Scientist: The site on the CRISPR type III-B protein Cmr5 from Pseudomonadota is mostly helical, with charged side chains, many of them arginines, set among aromatic rings and leucines. How does a binder cover the greasy parts while giving the charges suitable company?

The target sequence is: MSAGNPRSLDLRSHRVARAAYARVEARKADEQRKKYGALVHKLPGMILQNGLAQTTGFLLAKAQKEPHAYAVLEDLVDVLTRSGSSTIQGGATGLHQRVIAADLNETLLLTRRALEAAGWMKRYVQGVLRIDATGTAEGDDAA

The starting design, an 89-residue minibinder, is: NVKELNKFLFSTFGSIKYASGAIKKNDVKKLKISLKTLKKILKKIEKFLKDSKGSNDVEIIEFRMMFSNIREDIKELIKVIKRLLKENS

Structure prediction before any mutation:
């Protein structure tokens, strides 16, 4: 709840959307952006089906050889932190460590926040990068 | 459908920005417009959340999560706008 000056409202949902926009827009220059986009499309489903601990663990393992997996996890952490939705130290590894150490209440809250962040990232992958769930850029197929 | 939900999501975000601007400037005319618009959006969000309860469709669950959080922000905006309109009366 924003309890500050009513003329300077800074809504959490707006902060999450802004942070996600900034990270996804920055990925326009990423050579791996199609793989990044395809993975972001899968991210909410991975969290829902497997839970946050398994999802972050999987992405860390994949990141050892695949830079786009690291980028997705790094951007998720950044959105959570910049939006004020969670305080995470140690980047991608720090998020995983916090999730596996979390009690039930913290796990539920972190998972809700991560789903929200991933949802916005997915929307901006579709709207800003124009990459669909298969990793195909709209400009490539726009004929 | 998902395309309509996505359009509604971004339209809602635009209405929130409009309302935030009206609040920042204390613009009574824009505050009245925003109050009417936000109340309509809130009813649509609440209907969507009711109608989609129990869905196992991943994209619907994504929208439920996003709209559930937006709903709380809209409730806060409505409270602030009502207070400002009363103070300006």
């Amino acid at each position: 709840m924003s309890a500050g000056n009513p003329r300077s409202l800074d809504l959490r949902s707006h902060r999450v959307a802004r942070a996600a926009y900034a990270r996804v827009e920055a990925r326009k220059a990423d050579e791996q952006r199609k793989k990044y986009g395809a993975l972001v499309h899968k991210l909410p489903g991975m969290i829902l089906q497997n839970g946050l601990a398994q999802t972050t663990g999987f992405l860390l393992a994949k990141a050892q050889k695949e830079p786009h997996a690291y980028a997705v996890l790094e951007d998720l952490v950044d959105v959570l932190t910049r939006s004020g939705s969670s305080t995470i130290q140690g980047g991608a590894t720090g998020l995983h460590q916090r999730v596996i150490a979390a009690d039930l209440n913290e796990t539920l809250l972190l998972t809700r926040r991560a789903l929200e962040a991933a949802g916005w990232m997915k929307r901006y992958v579709q709207g800003v990068l124009r990459i669909d769930a298969t990793g195909t850029a709209e400009g490539d197929d726009a004929a | 459908n998902v395309k309509e939900l996505n359009k509604f999501l971004f339209s809602t975000f635009g209405s929130i920005k409009y309302a935030s601007g009206a609040i920042k400037k204390n613009d009574v005319k824009k505050l009245k417009i925003s109050l009417k618009t936000l109340k309509k959006i809130l009813k649509k969000i609440e209907k969507f959340l009711k109608d989609s309860k129990g869905s196992n469709d991943v994209e619907i669950i994504e929208f439920r999560m996003m709209f559930s959080n937006i709903r709380e922000d809209i409730k806060e905006l409505i409270k602030v706008i009502k207070r400002l309109l009363k103070e300006n009366s």

Colleague: We can compare changes round by round, each made on the best design so far, called the reference. Every structure and outcome here is predicted, and none comes from a measurement.

Scientist: What does R83I do, in the binder's third helix?

Colleague: Predicted affinity stays about level. Neither arginine nor isoleucine keeps a lasting contact with the target here, which may be why losing the charge matters little. The starting design remains the reference.

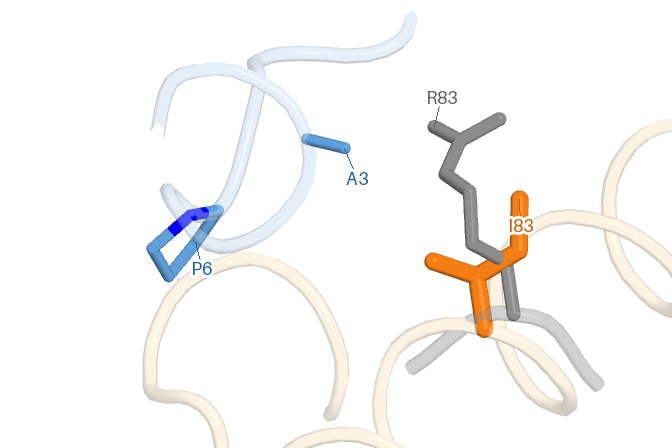
R83I is shown with the old side chain in gray, the new one in orange, and target Ala3 and Pro6 in blue. Dashes in these pictures mark polar contacts in a single prediction; the text follows the consensus of the predictions, so the two can differ.

Scientist: And N6Q, in the first helix?

Colleague: It is predicted to be tolerated, with no gain, so the reference stands. Binder Asn6 only grazes target Arg123, whereas the longer glutamine lies against it and forms a hydrogen bond. Meanwhile binder Asn69 loses its hydrogen bond to target Arg12, possibly offsetting the new one.

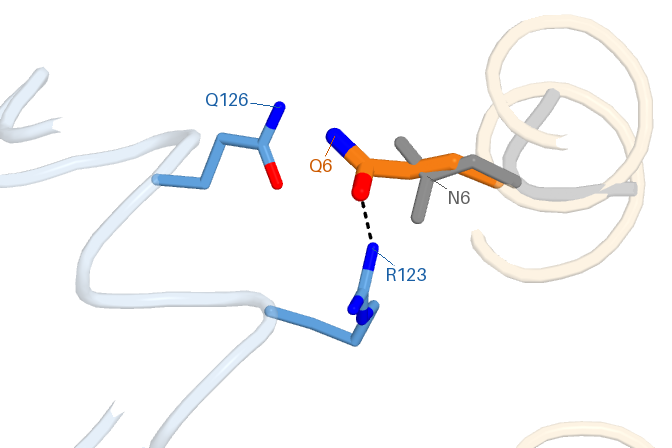
N6Q is shown with target Arg123 and Gln126.

Scientist: What about I23Q, farther along that helix?

Colleague: The variant is predicted to bind about as well, and is not kept. Binder Ile23 rests against target Arg7, in a loop, while glutamine only brushes target Leu9. Binder Leu77 also trades target Leu11 for target Leu9, suggesting that this loop allows more than one arrangement.

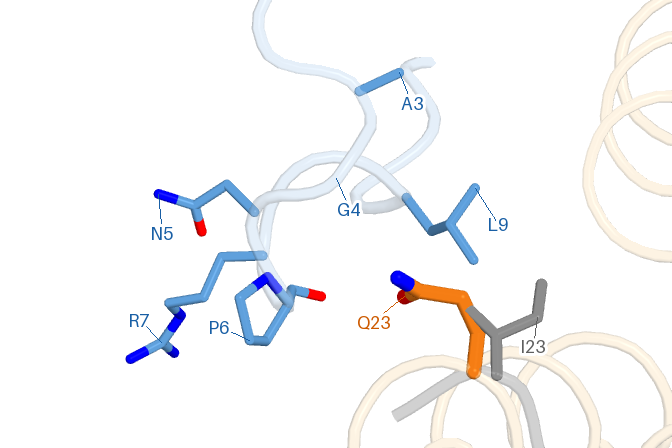
I23Q appears with target residues including Pro6, Arg7 and Leu9.

Scientist: How does F13E fare, in the middle of the first helix?

Colleague: Predicted affinity hardly moves, and the reference keeps Phe13. Its ring lies against target His14 and Ala17. Glutamate gives up that packing but hydrogen-bonds to target Tyr124, so a polar contact may be compensating for the nonpolar ones.

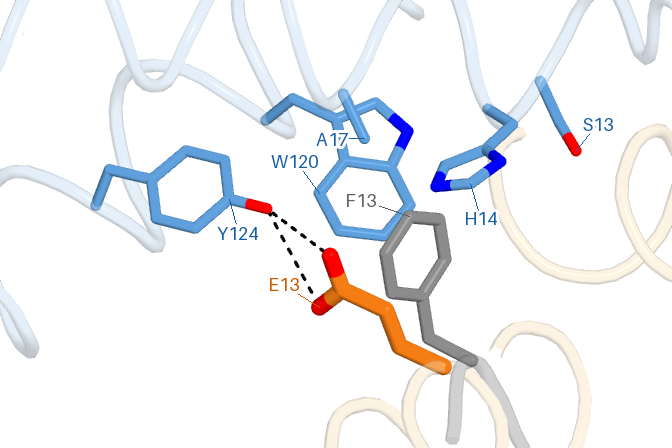
F13E is shown with target His14, Ala17, Trp120 and Tyr124.

Scientist: And F13L at the same position?

Colleague: Again predicted binding is about the same, and phenylalanine stays. Leucine settles against target Trp120 in place of His14 and Ala17, apparently exchanging one patch for another of similar worth.

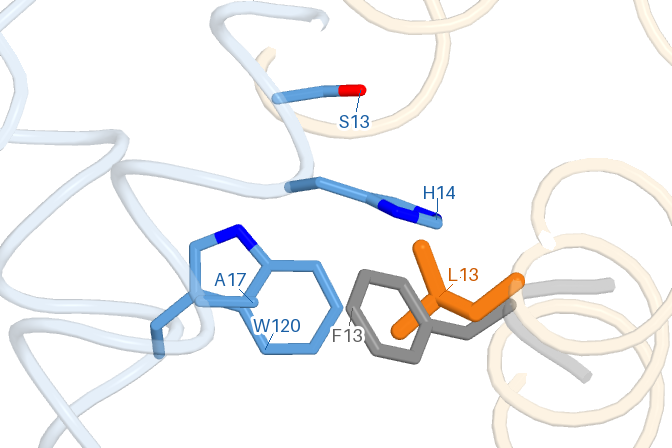
F13L appears with target His14, Ala17 and Trp120.

Scientist: What happens with E59Y, in the third helix?

Colleague: Predicted affinity falls sharply, and the change is dropped. Binder Glu59 forms salt bridges with target Lys122 and Arg123, which neutral tyrosine cannot do. The variant has no reliable modelled placement, so the lost charge pairing is a likely cause, inferred from the reference.

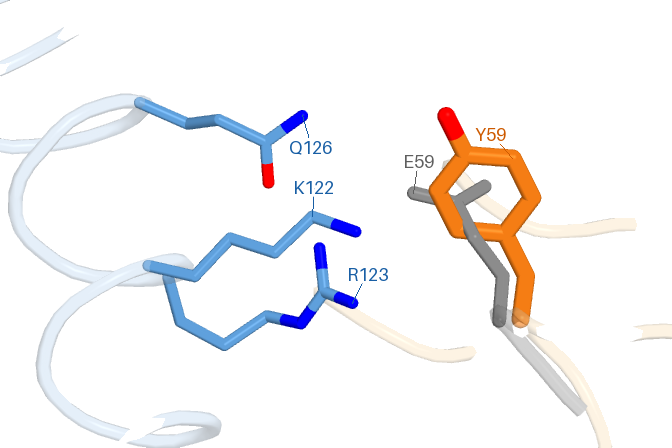
E59Y is shown with target Lys122, Arg123 and Gln126.

Scientist: What of L9Y, in the binder's first helix?

Colleague: That variant is predicted to bind worse, so leucine stays. Binder Leu9 fits against target Trp120 and Arg123. Tyrosine may be too bulky for that space, though its position is too uncertain to tell.

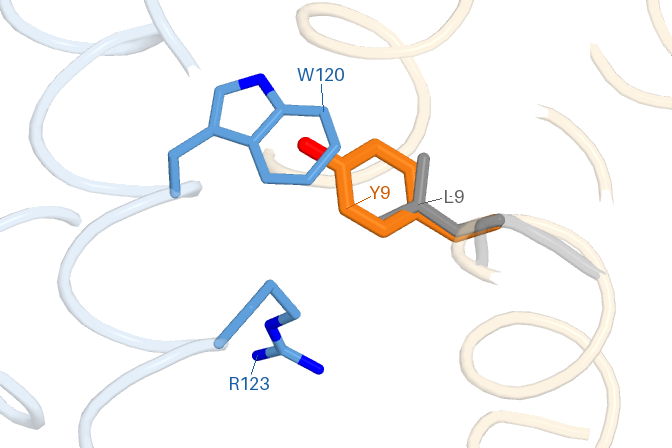
L9Y is laid onto the earlier design's pose, with target Trp120 and Arg123.

Scientist: How does the round with D73Q go, in the third helix?

Colleague: The change is predicted to be severely damaging and is discarded. Binder Asp73 touches target Leu11 and hydrogen-bonds to both the backbone and side chain of target Ser13. Glutamine's contacts cannot be assigned with confidence, but a longer, neutral amide plausibly fails to reproduce the short carboxylate's geometry.

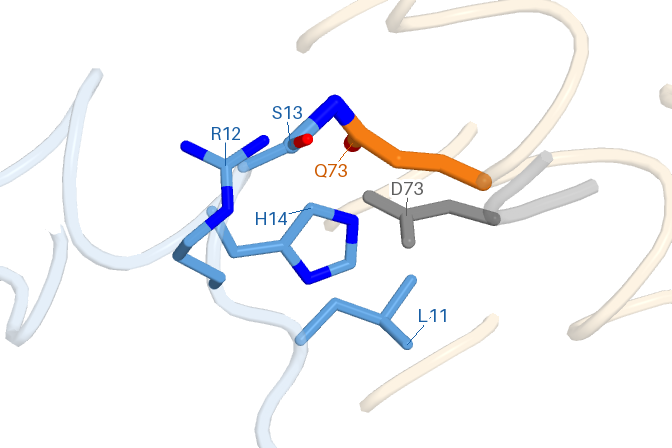
D73Q appears with target Leu11, Arg12, Ser13 and His14.

Scientist: And E62M, in the same helix?

Colleague: It is predicted to be tolerated, without displacing the reference. Binder Glu62 lies against target Pro44 and Lys122 and forms salt bridges with Lys122 and Arg123. Methionine loses those bridges but covers target Pro44 and Gly119. Elsewhere, binder Met66 and Asn69 let go of target Arg123 and Arg12, respectively. Nonpolar packing may make up the difference.

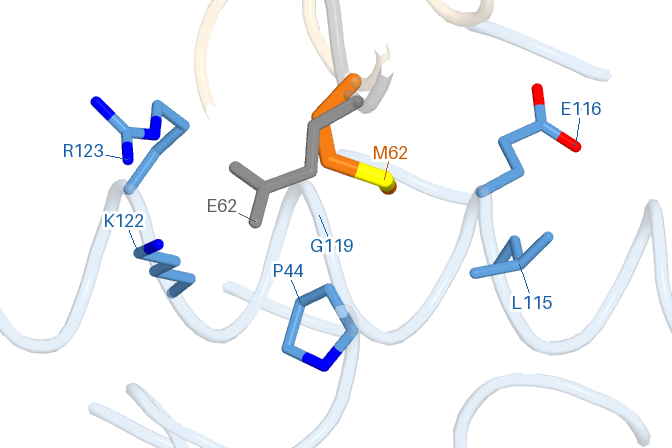
E62M is shown with target Pro44, Gly119, Lys122 and Arg123.

Scientist: What does E62K do there?

Colleague: The design is predicted to bind far worse, and Glu62 stays. No dependable bound arrangement emerges, but lysine would bring a positive charge toward target Lys122 and Arg123. Since neutral methionine is tolerated, repulsion is a likelier explanation than the missing salt bridges alone.

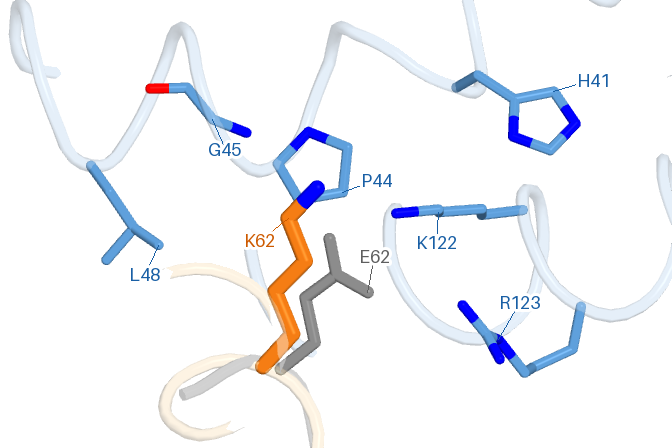
E62K is laid onto the earlier design's pose, with target Pro44, Lys122 and Arg123.

Scientist: What about R83K, back near the binder's end?

Colleague: Predicted affinity is essentially unchanged, as is the reference. Lysine preserves the charge and, like arginine and isoleucine here, finds no consistent partner on the target.

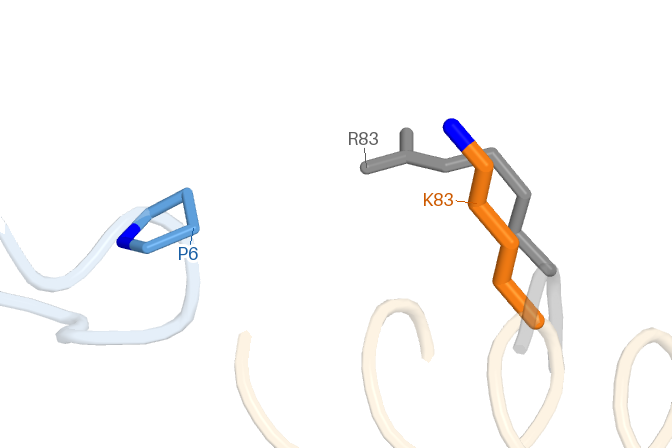
R83K appears with target Pro6.

Scientist: And F10K, in the first helix?

Colleague: Predicted affinity falls, so the change is set aside. Binder Phe10 lies against target Arg123 and Tyr124. Where lysine would sit is unclear, but it presumably sacrifices the ring's broad packing surface and puts a like charge near the arginine.

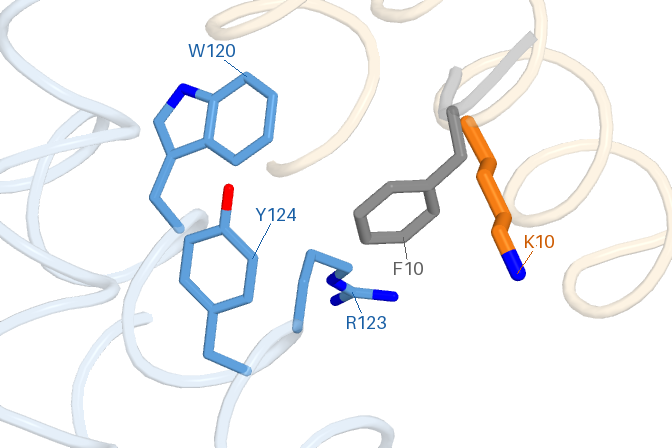
F10K is shown with target Trp120, Arg123 and Tyr124.

Scientist: How does F13M compare?

Colleague: It is predicted to bind better and becomes the reference. Binder Met13 keeps phenylalanine's contact with target His14, gives up Ala17 and reaches Trp120. Phenylalanine and leucine each pack against only one of those two rings, and glutamate against neither, so the flexible, unbranched methionine may fit between them better.

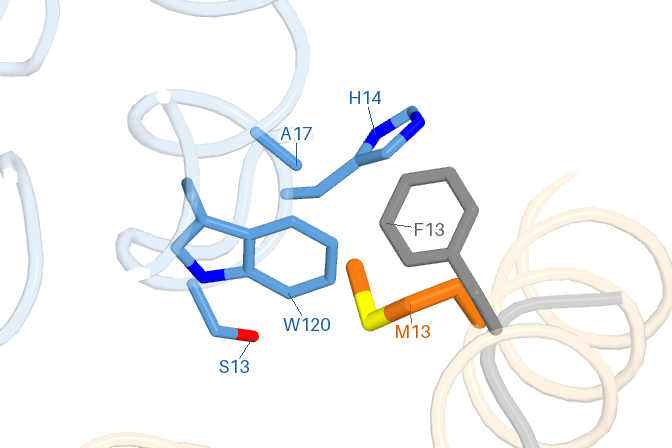
F13M appears with target His14, Ala17 and Trp120.

Scientist: With Met13 in the binder, what does S68E do in the third helix?

Colleague: The change is predicted to be advantageous and joins F13M in the reference. Neither serine nor glutamate holds a steady target contact in this round, so direct contacts do not explain the gain. Longer-range attraction to this arginine-rich site is one possibility.

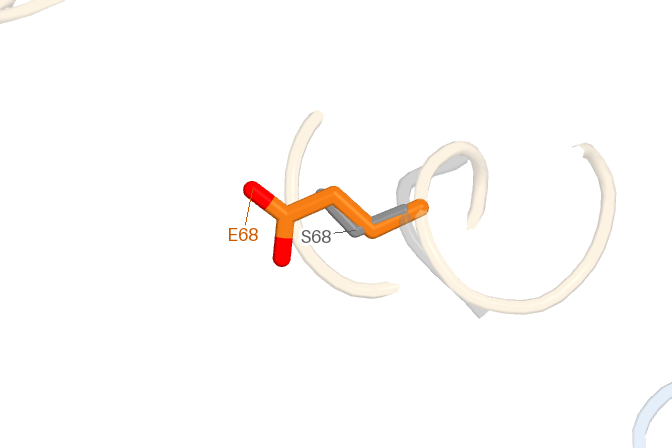
S68E is shown with no target residue close enough to be drawn.

Scientist: What comes of I23T, in the first helix?

Colleague: Predicted binding holds steady, and isoleucine stays. Threonine replaces packing against target Arg7 with a hydrogen bond to its backbone, and the backbone of binder Lys24 bonds there too. Binder Val58, however, loses contact with target Leu48. Added hydrogen bonds need not help, since they also cost bonds to water.

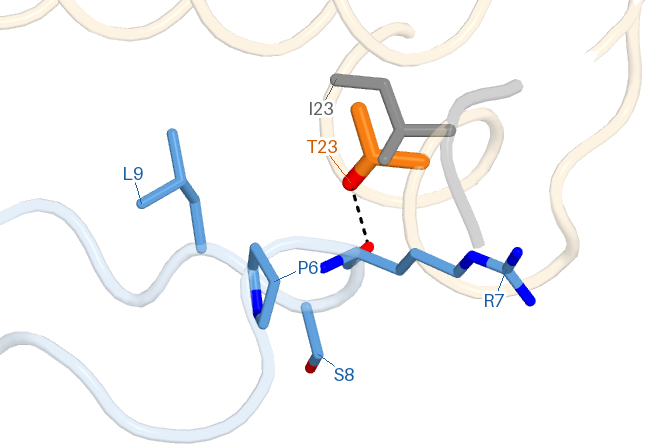
I23T appears with target Pro6, Arg7, Ser8 and Leu9.

Scientist: And I16W, also in the first helix?

Colleague: It is predicted to be damaging and is not carried forward. Binder Ile16 just skims target Leu11 and His14, while tryptophan presses against Ser13 and His14. Binder Glu76 gains contact with target Leu11, but binder Asn26 and Glu62 lose their packing against target Arg7 and Lys122, respectively. The large ring may gain local contact by unsettling the wider fit.

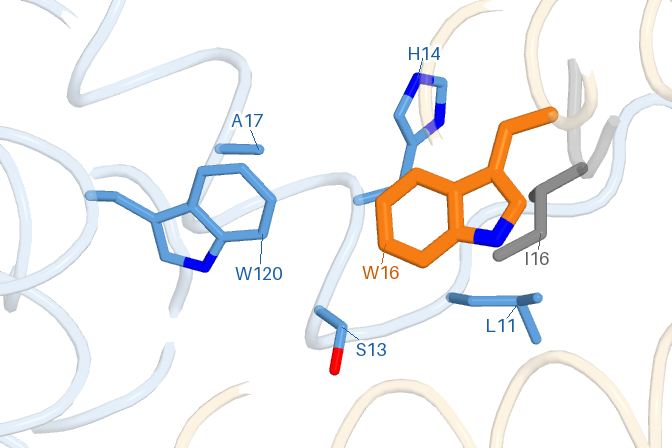
I16W is shown with target Leu11, Ser13 and His14.

Scientist: What about the charge reversal K24E, in that helix?

Colleague: It makes little difference to predicted affinity, and the reference keeps Lys24. Lysine makes only glancing contact with target Arg7, and glutamate with Arg7 and Ser8. The position seems too peripheral for its charge to count.

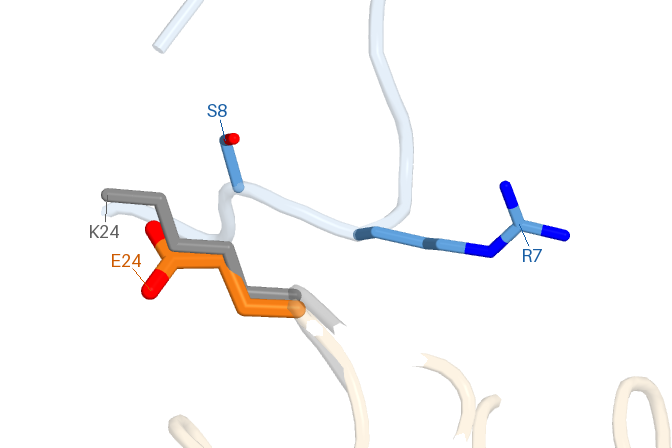
K24E appears with target Arg7 and Ser8.

Scientist: How does N69T fare, in the third helix?

Colleague: Predicted affinity rises greatly, making this the reference. Binder Asn69 hydrogen-bonds to target Arg12, Arg113 and Glu116 and leans on Glu116. Threonine retains the bonds to Arg12 and Glu116 and nestles against Arg12 and Ser13. Binder Met13 also gains contact with target Ser13, and binder Met65 with target Glu116. Threonine's hydroxyl and methyl groups may combine hydrogen bonding with a closer fit.

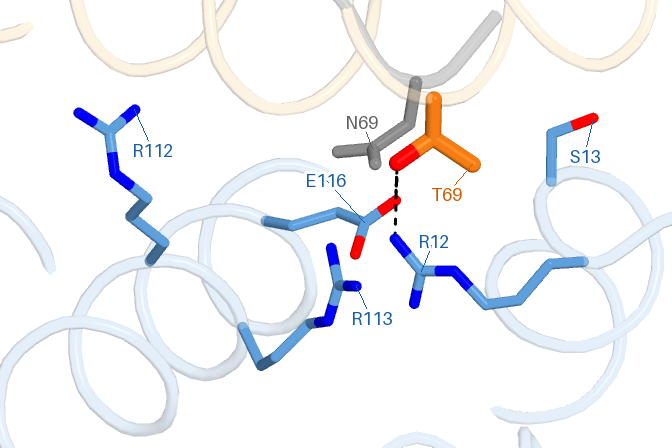
N69T is shown with target Arg12, Ser13, Arg113 and Glu116.

Scientist: Which design comes out best overall?

Colleague: The one carrying F13M, S68E and N69T. It is predicted to bind far better than the start, and its interface is modelled with confidence. In this complex binder Glu68 forms a salt bridge with target Arg112, a possible benefit not evident in its own round.

Its sequence is: NVKELNKFLFSTMGSIKYASGAIKKNDVKKLKISLKTLKKILKKIEKFLKDSKGSNDVEIIEFRMMFETIREDIKELIKVIKRLLKENS

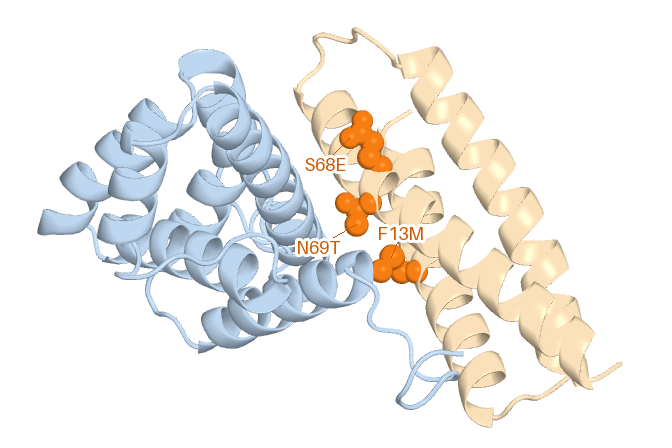
The whole final complex shows the target in pale blue, the binder in pale orange, and side chains that differ from the start as orange spheres.

Scientist: So what does this target want from a binder?

Colleague: The predictions favor nonpolar packing from the binder's first helix, with Leu9, Phe10 and a flexible Met13 gathered around target Trp120. On the third helix they favor acidic Glu59 facing target Lys122 and Arg123, glutamate or methionine at position 62, and Glu68 near target Arg112. They also favor short hydrogen-bonding side chains: Thr69 for target Arg12 and Glu116, and Asp73 for target Ser13. Binder Val58, Ile61, Phe63, Met65, Met66 and Leu77 add modelled packing, though no change tests them.

Scientist: And what should a binder avoid?

Colleague: The predictions disfavor lysine at binder positions 10 and 62, near the target's positive charges, as well as tyrosine at 9 or 59, tryptophan at 16 and glutamine at 73. The substitutions tried at binder positions 6, 23, 24 and 83 leave predicted affinity about where it is.